The target was a DUF6082 family protein from Streptomyces.

Target sequence, possibly a single domain: MQLLKANQLICTLSLRDRLGFVRDGDLPFFASMVMSSDVCRRYWNRFGDLRAQEAEGNERAEHFTRVLDQAARSHPQAQTTAA

Starting antibody Fv, numbered sequentially along each chain: VH: EVQLVESGGGLVQPGGSLRLSCAASGFTGDVYFYHWVRQAPGKGLEWVASINPNINLTSYADSVKGRFTISADTSKNTAYLQMNSLRAEDTAVYYCARLEVSLLLFLLLTGLFEYWGQGTLVTVSS VL: DIQMTQSPSSLSASVGDRVTITCRASQSIYNDLAWYQQKPGKAPKLLIYSASRLYSGVPSRFSGSRSGTDFTLTISSLQPEDFATYYCQQGRLSTMLYTFGQGTKVEIK

Folding the sequences together gives this model.
């Protein structure tokens, strides 16, 4: 159930971004907030590469996945080696 | 029932310091913002500072930058405002406010002050 | 720096009147505007968010609208409990910057 909600949220943000409803600076904020969730980070760990492959050839989609991927990598949980 | 209770206000001389606390109770949301909003006697509302504890992002009004620091202790459900180098024009009732971020609000991104405490008075006077 | 110019500064009205309060933003803020009511000695209360969405528990006589950078709060039929000061506020979660209008005092005529 939680991974389905993570997918729905990310797909909704992707659609809004493609339609031009995401303002300058909003996407990094969205990505940071999404990746603050353990469920969303687990989703991205499983499906992030697939979404990047699906984005190939579309500049906005490639940008969207790069911003989300950067937010996932930058999260303190991703940087912890003592876990 | 949700509640915000401010404390730490009082009388202080110019150049002095105070630390305000905002104790939150009854809130169950995972994503939220704390805000400090002040109101000088007989005047309008002025935003002071905000924090999102989820990503530890802070912001300040220009009038308080470098003098005030907002922080939060999520384990205690408490936000703080450290006020240094106080001036007479900082005299106000200081309100704590909180925004619970629902999915709808997250998609709208409109910033607002949903829940308010009753305020604590800070008087900066010789 | 976004400035919110609220008008009028005060108005007098009778119970049952239709009351309109306006805020103008100095630049486009999309729908990132909220309205608050404040009674003397009390904390403000949220009425309207995202320009036109009624907050839970707020009476339906309150409404908000937008035309470009002009925003309007309307009270369709003023009630005795509506005599208060009203504020508009702009802000966006991604910028975490917020500005209030100077307020409009609604007084009994």
């Amino acid at each position: 159930m939680q991974l389905l909600k993570a997918n729905q949220l990310i797909c909704t943000l992707s659609l809004r971004d493609r339609l031009g409803f995401v303002r300058d600076g909003d996407l990094p904020f969205f990505a940071s907030m999404v990746m603050s969730s353990d469920v969303c980070r687990r989703y991205w760990n499983r499906f992030g590469d697939l979404r990047a492959q699906e984005a190939e050839g579309n500049e906005r989609a490639e940008h969207f996945t790069r911003v989300l991927d950067q937010a996932a990598r930058s999260h303190p949980q991703a940087q912890t080696t003592a876990a | 029932e949700v509640q915000l209770v401010e404390s730490g206000g009082g009388l202080v001389q110019p150049g002095g310091s105070l630390r305000l606390s905002c104790a939150a109770s009854g809130f169950t949301g995972d994503v939220y913002f704390y805000h400090w909003v002040r109101q000088a006697p007989g005047k309008g509302l002025e935003w002071v500072a905000s924090i999102n504890p989820n990503i530890n992002l802070t912001s300040y009004a220009d009038s308080v930058k470098g003098r005030f620091t907002i922080s939060a202790d999520t384990s205690k459900n408490t936000a703080y405002l450290q006020m240094n180098s106080l001036r007479a024009e900082d005299t106000a009732v200081y309100y704590c406010a909180r925004l619970e971020v629902s999915l709808l609000l997250f998609l709208l991104l409109t910033g607002l002050f949903e829940y308010w405490g009753q305020g604590t008075l800070v008087t900066v006077s010789s | 720096d976004i400035q919110m110019t609220q008008s009028p500064s005060s108005l007098s009205a009778s119970v049952g009147d239709r009351v309109t309060i306006t805020c103008r933003a100095s630049q486009s803020i999309y729908n990132d505007l909220a309205w608050y009511q404040q009674k003397p000695g009390k904390a403000p209360k949220l009425l309207i968010y995202s320009a036109s969405r009624l907050y839970s528990g707020v009476p339906s006589r309150f409404s908000g609208s937008r035309s470009g950078t002009d925003f309007t709060l309307t009270i369709s039929s003023l009630q005795p409990e509506d005599f208060a000061t009203y504020y508009c506020q702009q802000g966006r979660l991604s910028t975490m910057l917020y500005t209030f209008g100077q307020g409009t005092k609604v007084e009994i005529k």

All structures and binding effects described here were computed, and none was measured.

## Light-chain position 97

Introducing light-chain L97P brought a predicted decline in binding. Leu97, in CDR-L3, had no lasting contact with the target, yet the proline mutant could not be placed reliably. Proline restricts the backbone and may have disturbed the neighbouring binding residues. The starting design remained the incumbent.

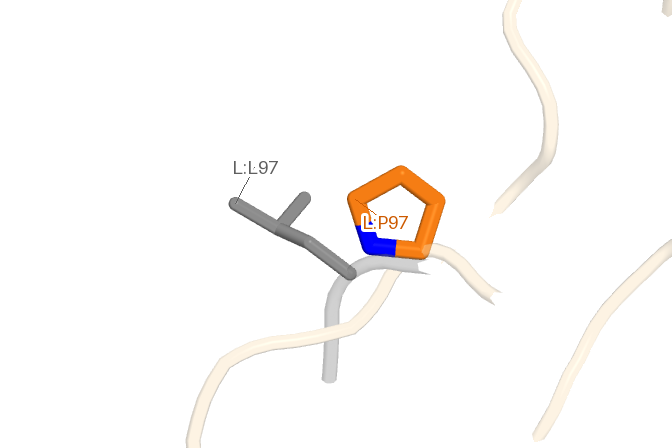
Light-chain L97P has no target residue near enough to draw; close-ups show old side chains in gray, new ones in orange and target residues in blue. In every panel, a dashed line is a polar contact in that particular model; the discussion ignores those that don't recur across predictions.

## Both CDR3 loops

With heavy-chain F106Y and L107M and light-chain S94D, predicted affinity fell sharply. Phe106 had rested against the target's hydrophobic Leu9, Leu13, Phe30, Met33 and Val34, Leu107 against its Thr12, and Ser94 had hydrogen-bonded to its Asp26. No dependable complex emerged. A hydroxyl in a nonpolar patch and a carboxylate beside Asp26 were both plausible liabilities, but neither was tested alone.

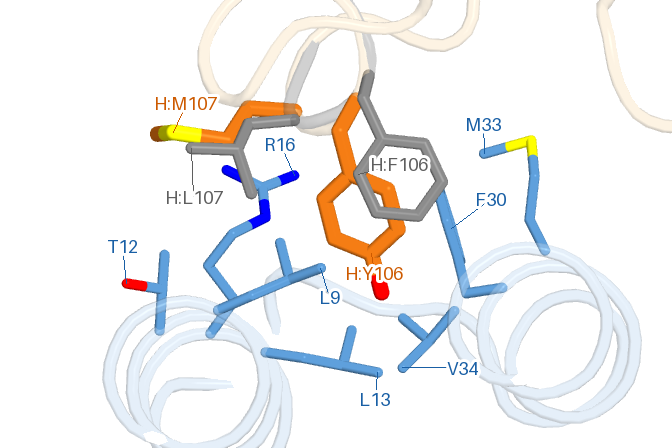
Heavy-chain F106Y and L107M are shown with target Leu9, Thr12, Leu13, Arg16, Phe30, Met33 and Val34.

## Light-chain position 92

Against the incumbent, the light-chain R92N mutant was predicted to bind more weakly. Arg92 in CDR-L3 had formed a salt bridge with target Asp26 while lying close to the like-charged Arg23. The shorter, neutral asparagine only grazed them, suggesting that the salt bridge was worth more than any repulsion cost.

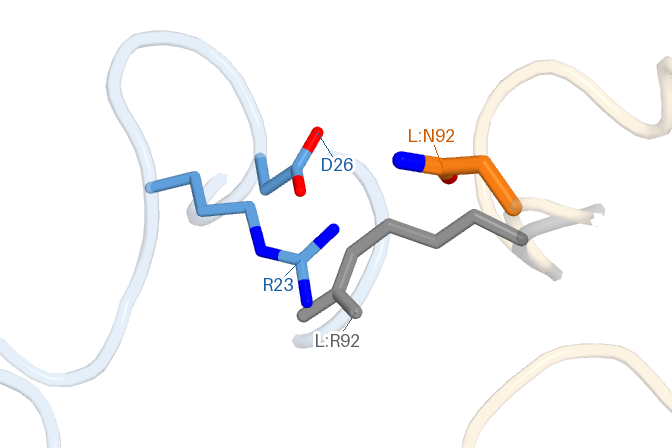
Light-chain R92N is shown with target Arg23 and Asp26.

## Positions 55, 107 and 93

Weaker binding was computed for heavy-chain I55V and L107M combined with light-chain L93V. Ile55 in CDR-H2 had covered target Phe29, Ser32 and Met33, whereas valine merely brushed Ser32, Ser36 and His75. Met107 lay against target Arg16 but lacked leucine's Thr12 contact and backbone hydrogen bond to Arg16. Val93 still reached Phe29, so the heavy-chain losses seemed the likelier cause.

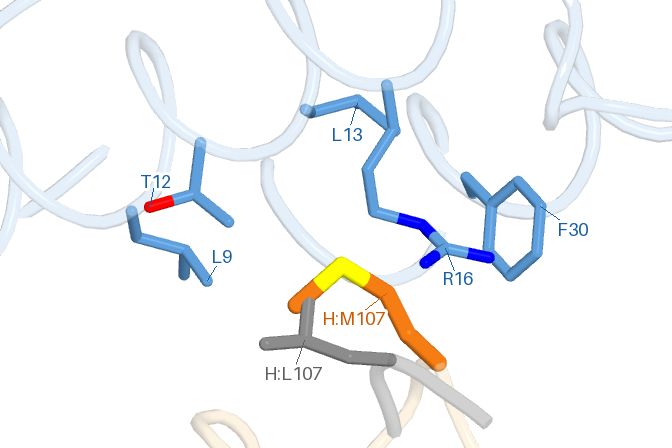
Heavy-chain L107M is shown with target Leu9, Thr12, Leu13, Arg16 and Phe30.

## Leucine at heavy-chain 55

Introducing heavy-chain I55L gave a predicted improvement in binding, and this mutant became the incumbent. Leucine met the same target residues as isoleucine: Phe29, Ser32 and Met33. The differences lay in CDR-H3, where Leu103 gained target Leu9 and Met33 and Leu104 gained Leu9, while Phe106 gave up Leu9 and Val34 and Leu109 left Asp26. This redistribution may have helped, although the local contacts offered no explanation.

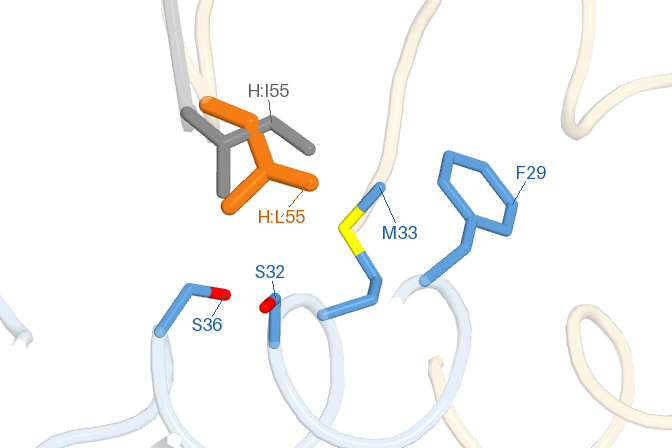
Heavy-chain I55L is shown with target Phe29, Ser32, Met33 and Ser36.

## Heavy-chain positions 52, 54 and 106

For heavy-chain N52P, N54L and F106P together, predicted affinity went down. Position 52 lost its faint touch on target Met33, and Leu54 abandoned Met33 for glancing contact with Ser36 and His75. Phe106 had lain against target Phe29, Phe30 and Met33, but proline only skimmed Arg16. Losing the aromatic ring probably mattered, though two new prolines could also have distorted the loops.

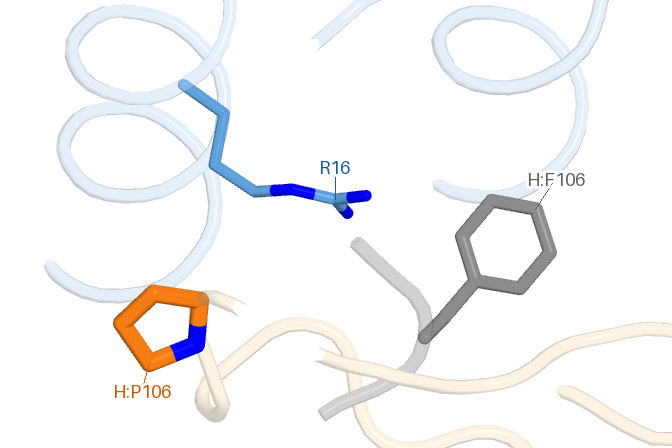
Heavy-chain F106P is shown near target Arg16, with the old binder laid onto the new pose.

## Heavy-chain position 31

Set beside the incumbent, the heavy-chain V31L mutant bound less well in the model. Both side chains met target Met33 from CDR-H1, but with leucine the antibody sat differently. Heavy-chain Asn54 lost Met33, and Leu55 and Leu57 lost Phe29, although Leu109 gained Phe30. The extra bulk apparently displaced CDR-H2.

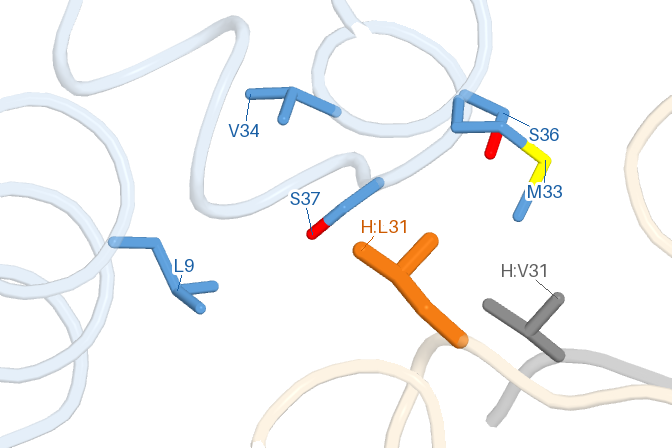
Heavy-chain V31L is shown with target Leu9, Met33, Val34, Ser36 and Ser37.

## Heavy-chain position 107

Much weaker binding was computed for heavy-chain L107V. In the incumbent, Leu107 nestled against target Thr12, Leu13 and Phe30. Valine kept the backbone hydrogen bond to Arg16 and leaned on that residue, but lost leucine's other partners. The complex also rearranged, drawing heavy-chain Asn54 and Leu103 off Met33 and Leu55 off Phe29. Leucine's reach thus appeared to anchor the loop in a way the hydrogen bond alone could not.

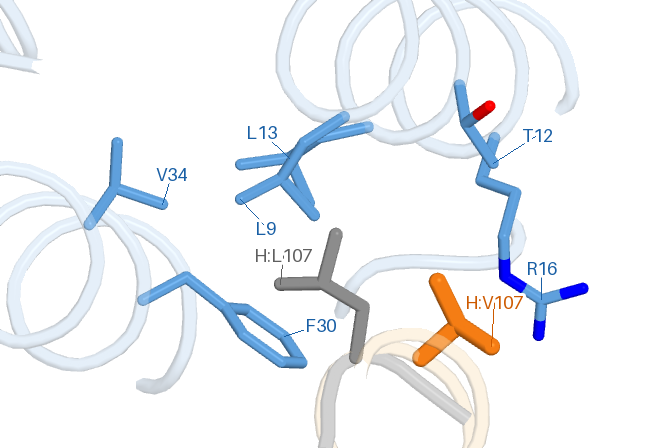
Heavy-chain L107V is shown with target Leu9, Thr12, Leu13, Arg16, Phe30 and Val34.

## Valine at heavy-chain 55

Introducing heavy-chain L55V produced a large predicted decline in binding. Leucine's hold on target Phe29, Ser32 and Met33 gave way to marginal contact with Ser36 and His75. This isolated the valine seen earlier in combination and suggested that, although nonpolar, it was too small for the site.

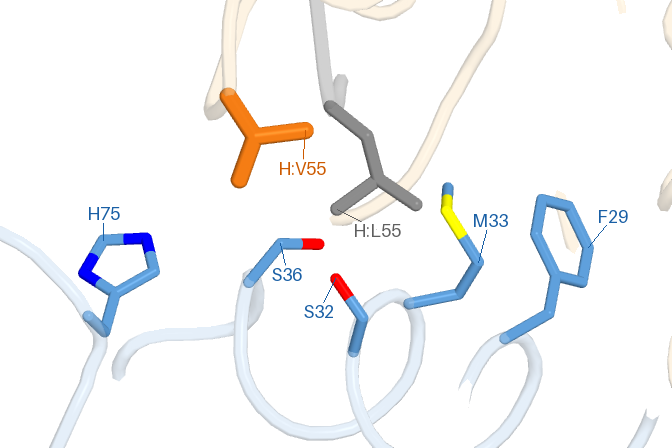
Heavy-chain L55V is shown with target Phe29, Ser32, Met33, Ser36 and His75.

## Heavy-chain position 103

With heavy-chain L103M, predicted affinity dropped. Leu103 in CDR-H3 had bridged target Leu9 and Met33, while methionine retained only Leu9. The branched leucine presumably filled the space between these helical residues better than a flexible, unbranched chain.

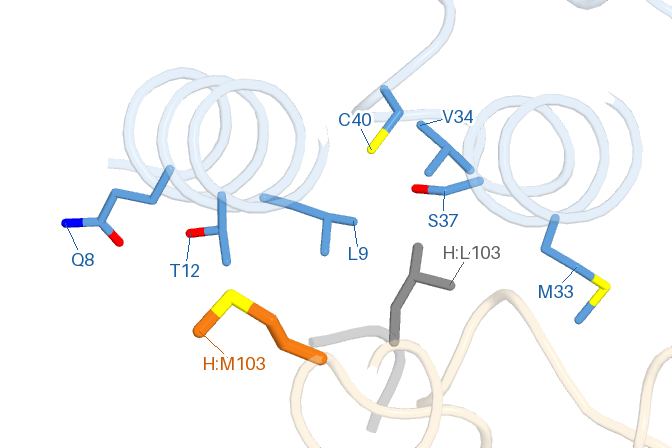
Heavy-chain L103M is shown with nearby target residues including Leu9, Thr12, Met33 and Val34.

## Glutamate at heavy-chain 55

Relative to the incumbent, the heavy-chain L55E mutant was predicted to bind far more weakly. Leucine had covered target Phe29, Ser32 and Met33, and with glutamate no trustworthy arrangement was found. Shielding a charge from water against this largely nonpolar surface was probably too costly.

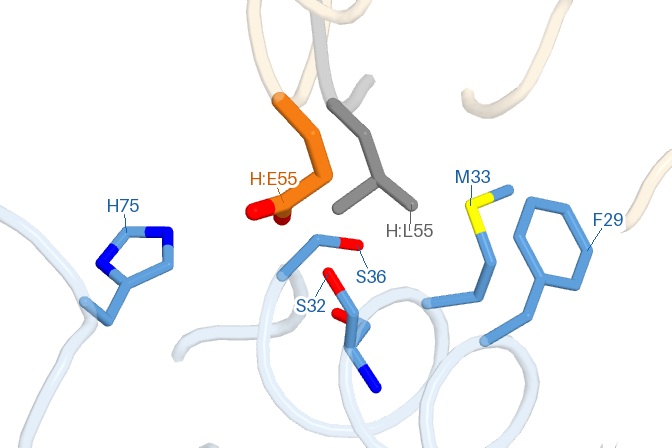
Heavy-chain L55E is shown with target Phe29, Ser32, Met33, Ser36 and His75.

## Positions 54, 106 and 30

The calculation for heavy-chain N54S and F106I with light-chain Y30D gave weaker binding. Ser54 exchanged target Met33 for hydrogen bonds to His75 and the Ser36 backbone, and light-chain Asp30 added a salt bridge to Arg23, which tyrosine had simply touched. Ile106 kept Phe30 and gained Leu9 but lost Phe29 and Met33. As the antibody moved, heavy-chain Val31 lost Met33 and Leu55 lost both Phe29 and Met33. The new polar bonds apparently could not repay the hydrophobic losses.

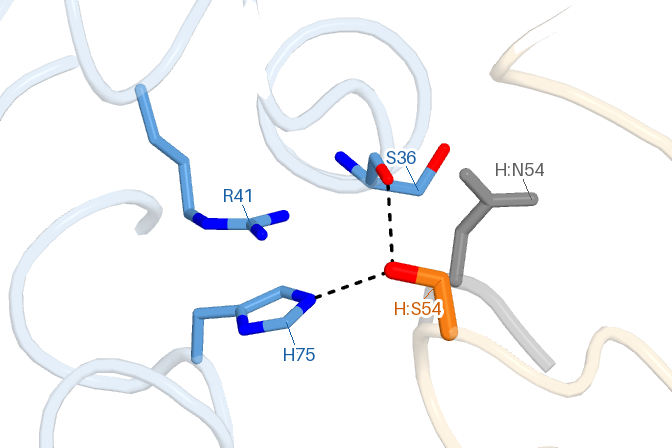
Heavy-chain N54S is shown with target Ser36, Arg41 and His75, the old binder being laid onto the new pose.

## Heavy-chain position 105

Introducing heavy-chain L105G brought essentially no shift in predicted binding, and the incumbent was retained. Neither leucine nor glycine engaged the target consistently. Unlike nearby leucines in CDR-H3, this side chain seemed dispensable.

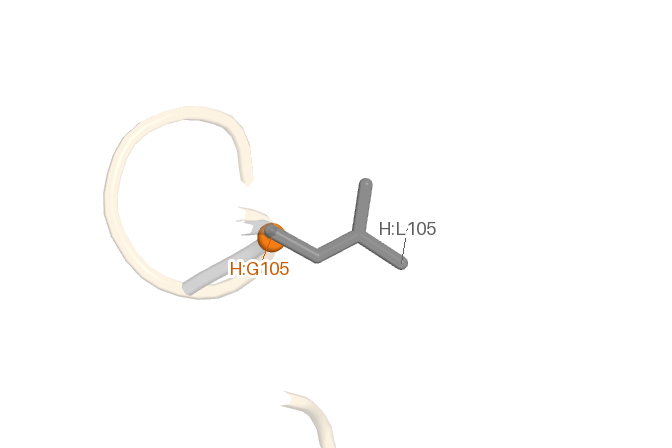
Heavy-chain L105G has no target residue near enough to draw.

## Light-chain position 93

With light-chain L93Y, predicted affinity rose, making this mutant the incumbent. Tyrosine, like leucine, lay against target Phe29, and its ring plausibly offered a broader, aromatic partner. Elsewhere, heavy-chain Phe33 gained target Met33 and Leu57 lost Phe29.

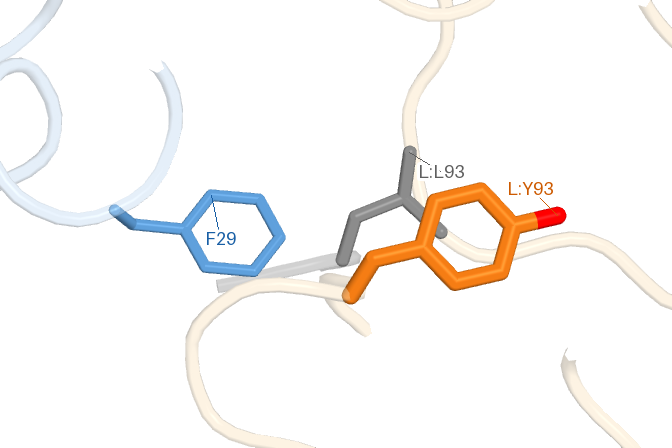
Light-chain L93Y is shown with target Phe29.

## Isoleucine at heavy-chain 55

The heavy-chain L55I mutant and the incumbent were predicted to bind about equally, so leucine stayed. Both residues covered target Phe29, Ser32 and Met33. Leucine's earlier advantage did not recur with light-chain Tyr93 present, suggesting that size and hydrophobicity mattered more consistently than branching.

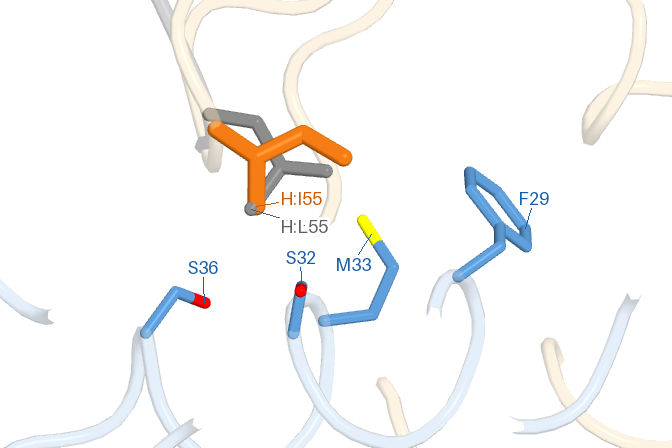
Heavy-chain L55I is shown with target Phe29, Ser32, Met33 and Ser36.

## Heavy-chain positions 31, 33 and 55

Far weaker binding was computed for heavy-chain V31I, F33I and L55Y together. All the original residues had touched target Met33, and the mutant yielded no credible binding mode. Enlarging positions 31 and 55 while removing the ring at 33 may have spoiled the fit around that methionine, but the effects could not be separated.

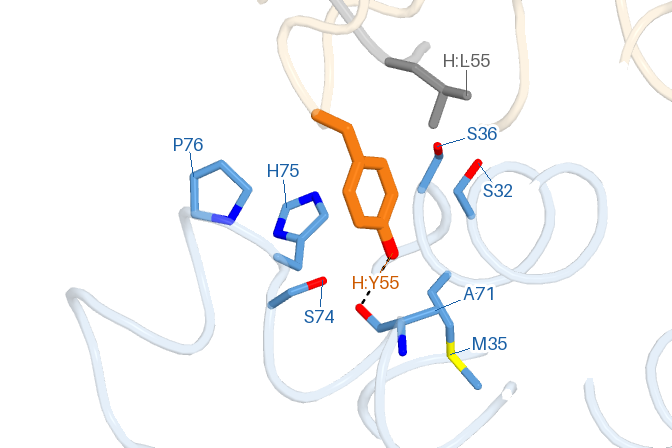
Heavy-chain L55Y is shown with nearby target residues including Ser32, Met35, Ser36 and His75.

## Heavy-chain positions 55, 57 and 105

Introducing heavy-chain L55I, L57K and L105D gave a predicted improvement in binding, and the swaps were kept. Ile55 preserved the contacts with target Phe29, Ser32 and Met33, while positions 57 and 105 had no stable partner before or after. Since L55I alone had been neutral, the gain probably involved one or both new charges. Replacing unengaged leucines with water-compatible residues may have favoured the loops' bound shape, but the contacts did not account for the result.

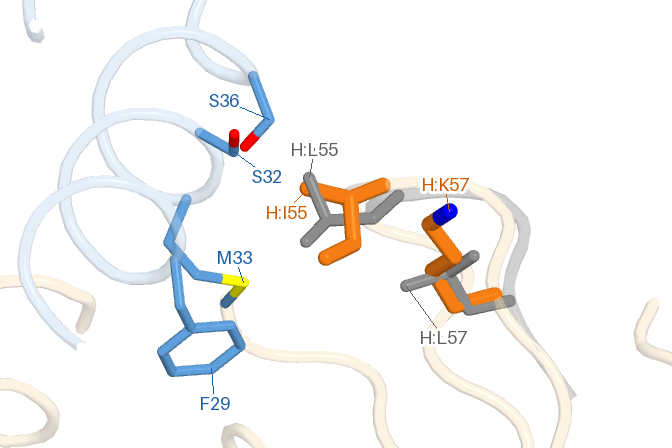
Heavy-chain L55I and L57K are shown with target Phe29, Ser32, Met33 and Ser36.

## The resulting design

This last mutant was the best overall, with a confidently modelled interface and far better predicted binding than the starting antibody. It carried heavy-chain L57K and L105D and light-chain L93Y, position 55 having returned to isoleucine.

Final sequence: VH: EVQLVESGGGLVQPGGSLRLSCAASGFTGDVYFYHWVRQAPGKGLEWVASINPNINKTSYADSVKGRFTISADTSKNTAYLQMNSLRAEDTAVYYCARLEVSLLDFLLLTGLFEYWGQGTLVTVSS VL: DIQMTQSPSSLSASVGDRVTITCRASQSIYNDLAWYQQKPGKAPKLLIYSASRLYSGVPSRFSGSRSGTDFTLTISSLQPEDFATYYCQQGRYSTMLYTFGQGTKVEIK

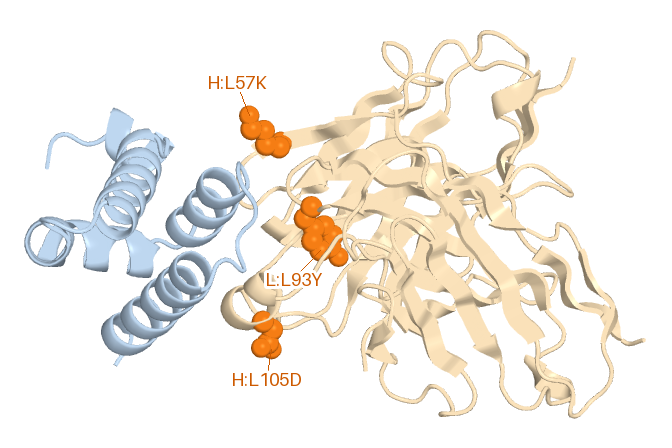
The final complex is shown with the target in pale blue, the binder in pale orange and side chains differing from the start as orange spheres.

The predictions favoured close hydrophobic coverage of the target's helical Leu9, Leu13, Phe29, Phe30 and Met33. In the heavy chain, this meant leucine at 103 and 107, leucine or isoleucine at 55, and compact valine at 31. Phe106, replaced only in combinations that fared worse, also occupied this patch, with Asn54 and Leu104 alongside. In the light chain, tyrosine was preferred to leucine at 93, against Phe29.

Polar contacts completed the modelled interface: light-chain Arg92 and Ser94 with target Asp26, light-chain Asp32 with Arg23, and the heavy-chain Leu107 backbone with Arg16. Charged residues were accommodated at heavy-chain 57 and 105, outside the contact surface.

The predictions disfavoured valine at heavy-chain 55 or 107, glutamate at 55, leucine at 31 and methionine at 103, as well as asparagine at light-chain 92 and proline at light-chain 97. They also argued against gaining peripheral polar bonds at the expense of contact with target Phe29 and Met33.